# Substitutions in a minibinder against ribosomal protein uS19

The target was small ribosomal subunit protein uS19.

Target sequence: MARSLWKGPFVDGYLFKKAEAARGSSRSEVIKIWSRRSTILPQFVGLTFGVHNGQKHIPVYVTEEMVGHKFGEFSPTRTFPGHAADKKAKRR

Starting binder sequence: SLAELEFQLAKAERMYEIVLELYETMFRDPRKSTASLRRAVRFSLRMMRREIRRLRRRVRRARRQQ

All structures, and all gains, losses and neutral effects described here, were computed rather than measured.

## Design 1: M15I

The predicted affinity with M15I trailed that of the parent, here the starting binder. On the binder's first helix, Met15 had rested against target Ser28, Glu29, Val30 and Thr48, whereas the variant could not be placed reliably. A shorter, branched side chain may fit that patch poorly. Met15 stayed.

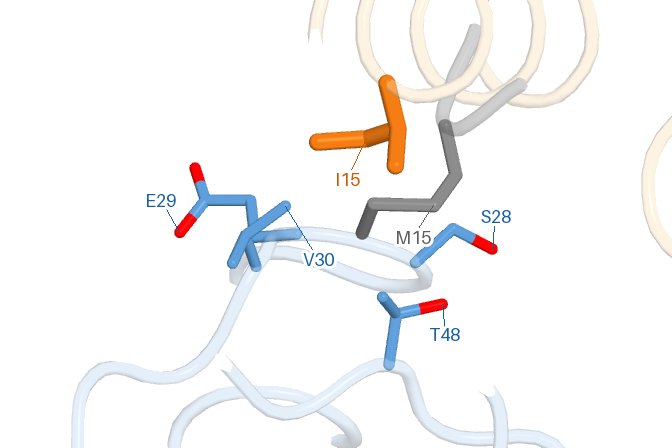
M15I beside target Ser28, Glu29, Val30 and Thr48, with the old side chain gray, the new one orange and target residues blue. Each close-up shows one of several predicted models, with close polar atoms joined by dashes; the text counts only contacts that most of the models share.

## Design 2: L37F and E51V

The variant with L37F and E51V was predicted to bind worse and was dropped. On the binder's second helix, Leu37 had contacted target Ile58 and Pro76, while Glu51 only grazed target Tyr61. The variant's pose was uncertain, and neither substitution could be blamed alone.

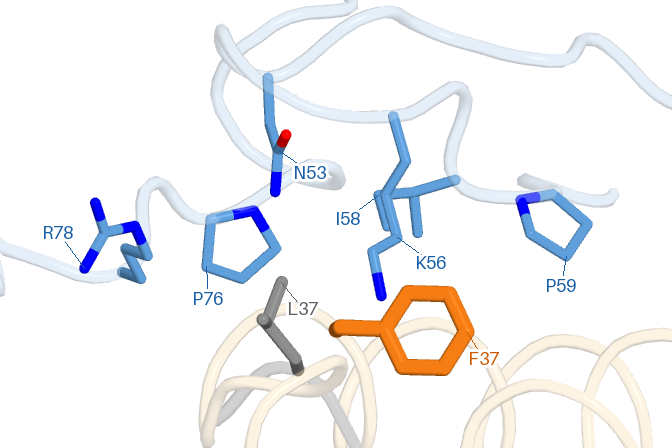
L37F overlaid on the parent's pose, near target Ile58 and Pro76.

## Design 3: R14N and S36A

R14N and S36A were examined together, and modelled binding was greatly enhanced. Binder Arg14 had hydrogen-bonded to the backbone of target Ser26; Asn14 lay against target Ser28 instead. Ala36 kept serine's contact with target Pro76, and binder Leu22 gained one with target Pro59. A methyl group plausibly suits the nonpolar proline ring better than a hydroxyl does, although this design did not separate the two substitutions. It became the parent.

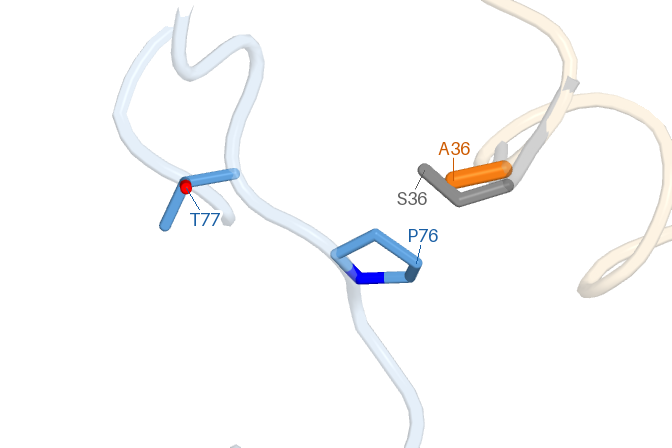
S36A beside target Pro76 and Thr77.

## Design 4: L37N

L37N was computed to be strongly affinity-reducing. Binder Asn37 still touched target Ile58 and formed a hydrogen bond to target Asn53, but lost leucine's contact with Pro76. The neutral amide apparently offered too little in exchange for that packing, and Leu37 was retained.

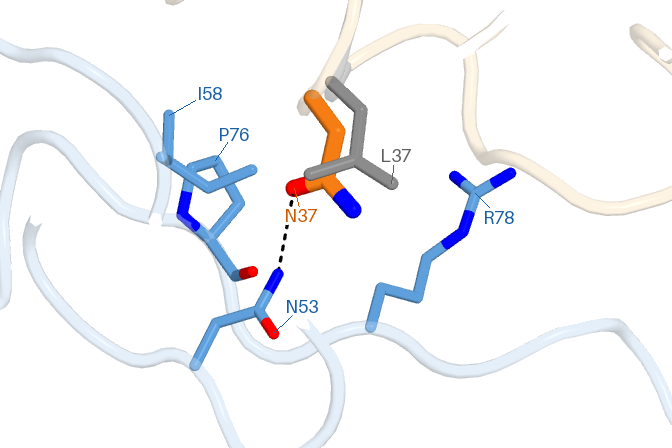
L37N among target Asn53, Ile58, Pro76 and Arg78.

## Design 5: M26Q

In predicted binding, the M26Q variant was impaired. Binder Met26 had covered target Ile58 and Pro59; Gln26 instead made a backbone hydrogen bond to target Lys56. Binder Phe27 picked up contacts with all three, so the contacts alone did not clearly explain the decline. The parent stood.

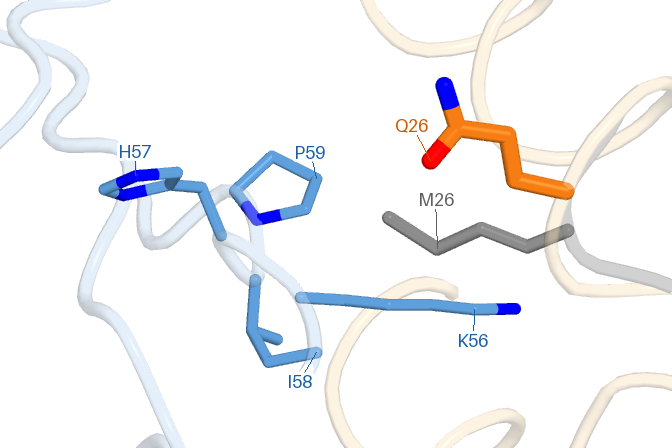
M26Q alongside target Lys56, His57, Ile58 and Pro59.

## Design 6: I18Y

Following I18Y, expected binding was sharply reduced. Binder Ile18 had sat against target Ser28, and the tyrosine variant had no dependable pose. The aromatic ring may have been too bulky beside this target loop. Ile18 was kept.

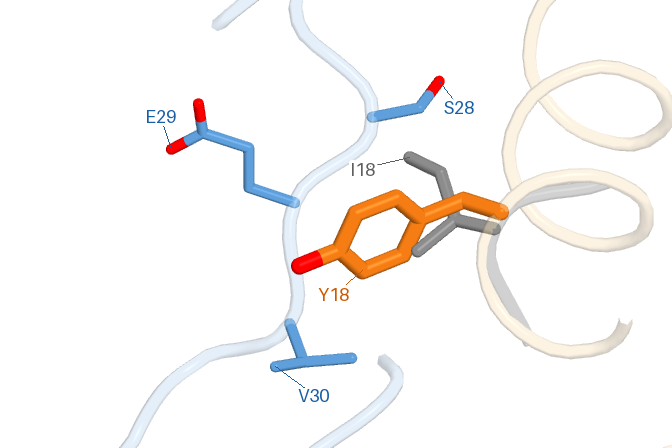
I18Y near target Ser28, Glu29 and Val30.

## Design 7: L22M

The predicted affinity conferred by L22M exceeded that of the parent. Both side chains met target Pro59, so no new partner accounted for the gain. Flexible, unbranched methionine may have settled more closely against the ring. Met22 joined Asn14 and Ala36 in the parent.

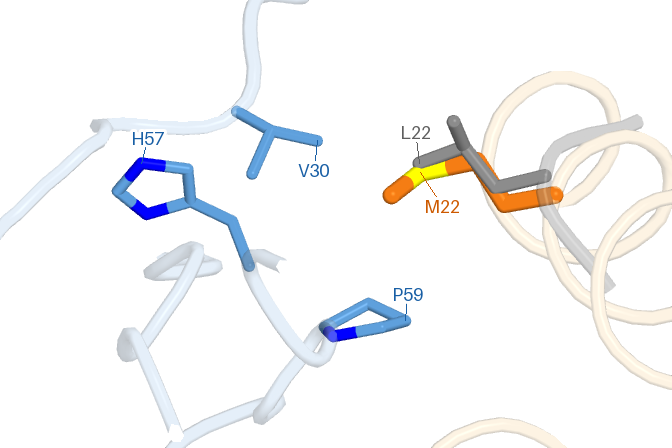
L22M with target Val30, His57 and Pro59.

## Design 8: A36S

The A36S variant was modelled as binding far worse. Binder Ala36 had leaned on target Pro76, but the restored serine held no consistent contact with the target. This reversal isolated position 36 and suggested that alanine had supplied much of the gain in design 3. Ala36 remained.

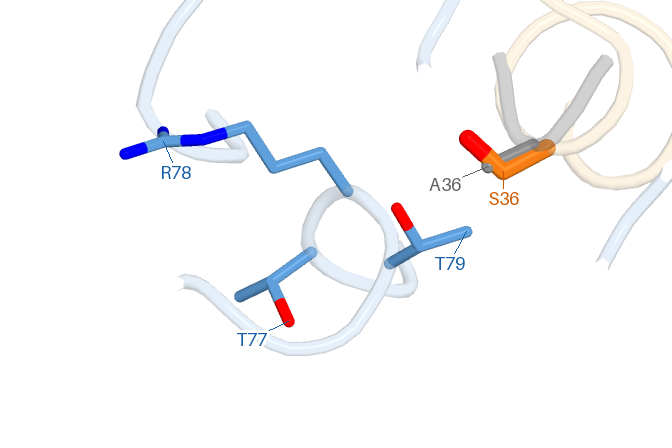
A36S near target Thr77, Arg78 and Thr79, with the parent binder overlaid on the new pose.

## Design 9: M15I

M15I was examined in the current parent, and predicted binding was greatly diminished. Binder Ile15 reached target Ser28 and Thr48 but no longer Glu29 or Val30. Target Ser28 also lost its backbone hydrogen bond with binder Lys11 and its packing with binder Ile18. Methionine's reach seemed to help seat the whole loop, and the substitution was discarded.

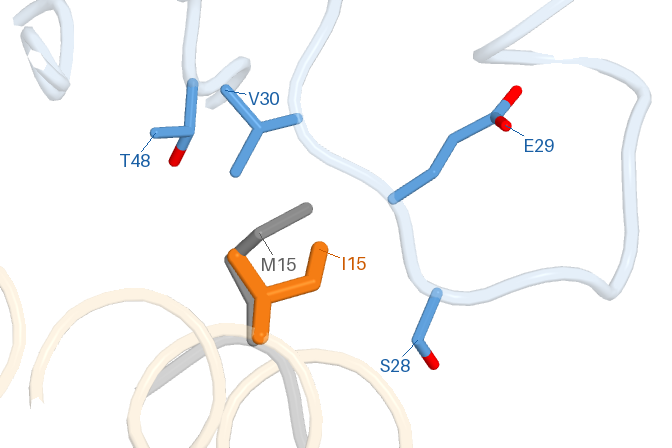
M15I against target Ser28, Glu29, Val30 and Thr48.

## Design 10: I18L

I18L was estimated to be roughly affinity-neutral. Where Ile18 had packed against target Ser28, Leu18 only brushed Ser28 and Val30, and binder Asn14 lost its Ser28 contact. Set beside the tyrosine result, this suggested that modest size mattered more here than exact packing. The parent kept Ile18.

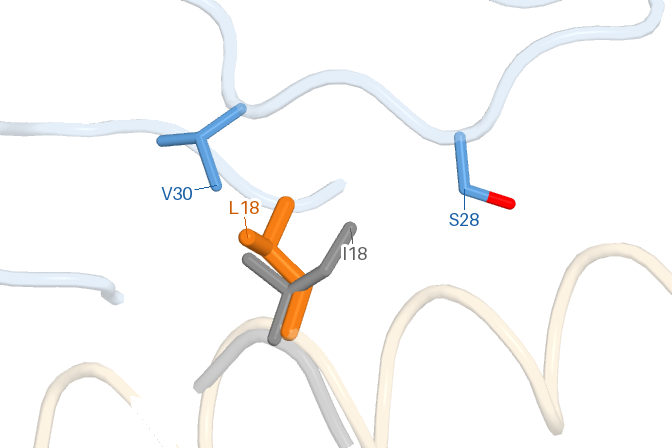
I18L next to target Ser28 and Val30.

## Design 11: V41Y

In modelled binding, the V41Y variant was weakened. Binder Tyr41 added target Ile58 to valine's contact with Pro59. However, binder Met26 lost both those residues, and binder Ser44 stopped packing against target Tyr61. The larger ring probably crowded its neighbours, and Val41 stayed.

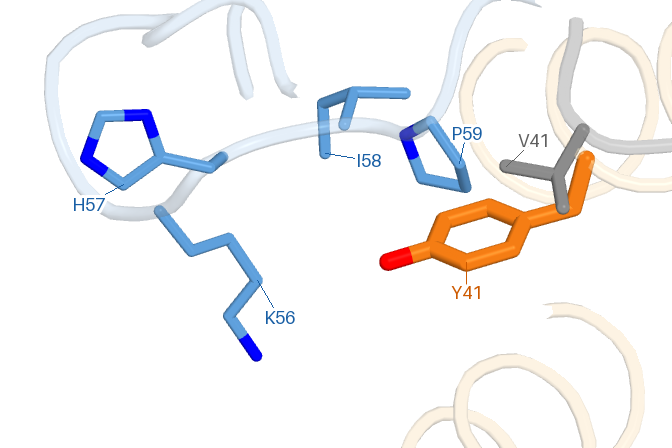
V41Y facing target Lys56, His57, Ile58 and Pro59.

## Design 12: F7Y and K11S

Following F7Y and K11S, computed binding fell steeply. Binder Phe7 had rested on target Ser26, while Tyr7 merely skimmed Ser25 and Ser26. Binder Lys11 had hydrogen-bonded to the backbone of target Ala22 and Ser25 and made a backbone hydrogen bond to Ser28; Ser11 scarcely reached Ser28. Serine was probably too short to replace lysine, though the two substitutions were not tested separately. Neither was kept.

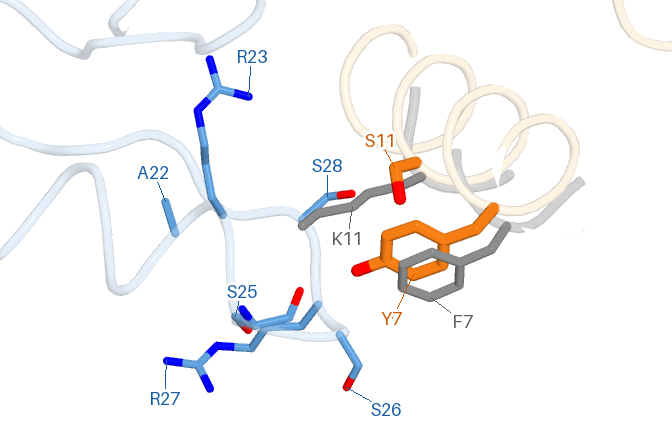
K11S and F7Y near target Ala22, Ser25, Ser26 and Ser28.

## Design 13: L37N

The expected affinity with L37N, now alongside Met22, fell far below the parent's. Binder Asn37 kept target Ile58 but lost Pro76, this time without bonding to Asn53. Binder Met26 also left target Ile58 and Pro59. Packing again appeared to be lost with little return, and the parent was unchanged.

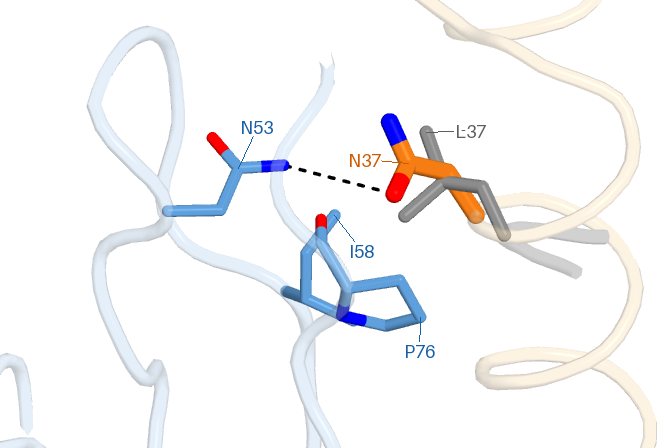
L37N with target Asn53, Ile58 and Pro76.

## Design 14: L37F

The variant carrying L37F alone was predicted to bind much worse. Binder Phe37 retained target Ile58 and Pro76 and extended to Thr77 and Arg78, but the binder shifted and its Met22 neighbour along the helix, Met26, lost target Pro59. The ring seemingly gained its contacts at the expense of the overall fit. It was not carried forward.

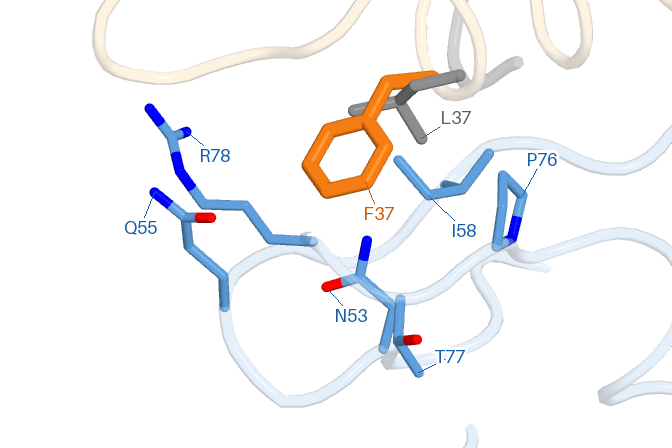
L37F among target Ile58, Pro76, Thr77 and Arg78.

## Design 15: N14D and A36V

N14D and A36V were examined as a pair, and predicted binding was essentially unaffected. Binder Val36 preserved the contact with target Pro76, consistent with a preference for small nonpolar groups. Binder Asp14 had only a glancing contact with target Ser28, and binder Ser44 lost its packing against target Tyr61. Opposing effects could have cancelled. The parent was retained.

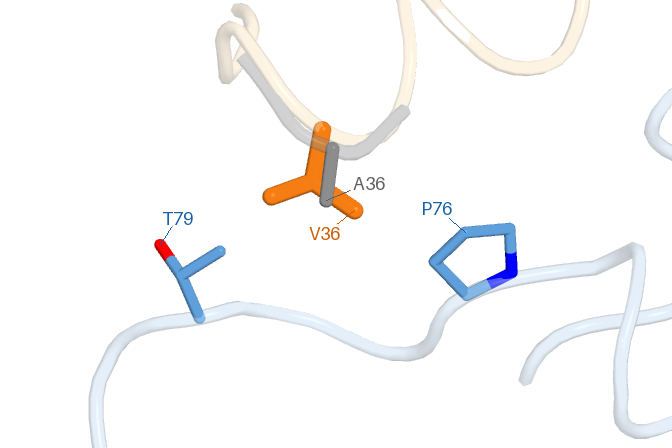
A36V beside target Pro76 and Thr79.

## Design 16: L37E

L37E was computed to be affinity-enhancing. Binder Glu37 gave up target Pro76 but kept Ile58, hydrogen-bonded to Asn53 and formed a salt bridge with Lys56. Binder Phe27 replaced Met26 on target Ile58 and Pro59 and also met Lys56, while binder Ser44 lost its packing against target Tyr61. Glutamate's methylene groups can pack while its carboxylate pairs with lysine, a charge interaction unavailable to asparagine that may explain their different outcomes. Glu37 was kept.

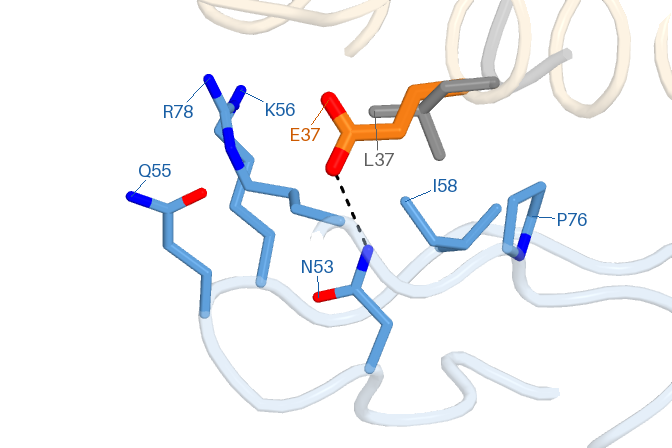
L37E among target Asn53, Lys56, Ile58 and Pro76.

## R14N, L22M, S36A and L37E together

Design 16 was the best overall, with a confidently modelled interface and far better predicted binding than the starting binder.

Final sequence: SLAELEFQLAKAENMYEIVLEMYETMFRDPRKSTAAERRAVRFSLRMMRREIRRLRRRVRRARRQQ

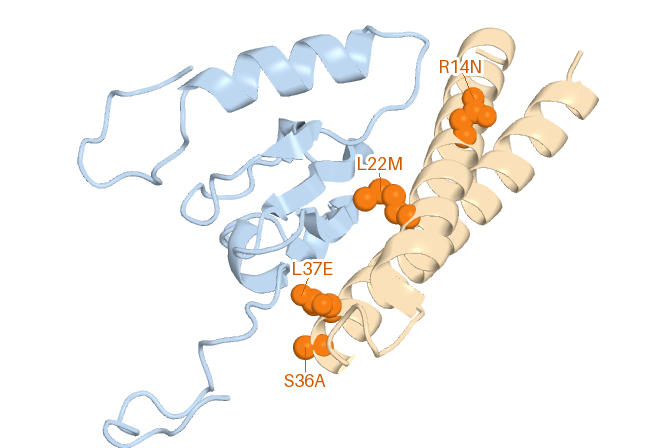
The whole final complex, with the target pale blue, the binder pale orange and the side chains changed by R14N, L22M, S36A and L37E as orange spheres.

## What the predictions favored

Along the binder's first helix, the predictions favored long side chains at positions 11 and 15. Lys11 hydrogen-bonded to the backbone of target Ala22, Arg23 and Ser25, and Met15 spanned target Ser28 to Val30 and Thr48. Binder Phe7, Asn14 and a medium aliphatic residue at 18 lined the same loop. Target Pro59 was surrounded by nonpolar binder residues: Val19, Met22, Phe27 and, from the second helix, Val41.

On the second helix, they favored a small nonpolar residue at 36 against target Pro76, and glutamate at 37 facing target Asn53, Lys56 and Ile58. Binder Ser44 bonded to the backbone of target Pro59 and Tyr61, binder Phe43, Met47 and Met48 covered target Met66, Thr63 and Tyr61, and binder Arg50 paired with target Glu65, although these positions were never varied.

The predictions argued against aromatic rings at binder positions 18, 37 and 41, isoleucine at 15, glutamine at 26, serine at 36, asparagine at 37, and F7Y combined with K11S.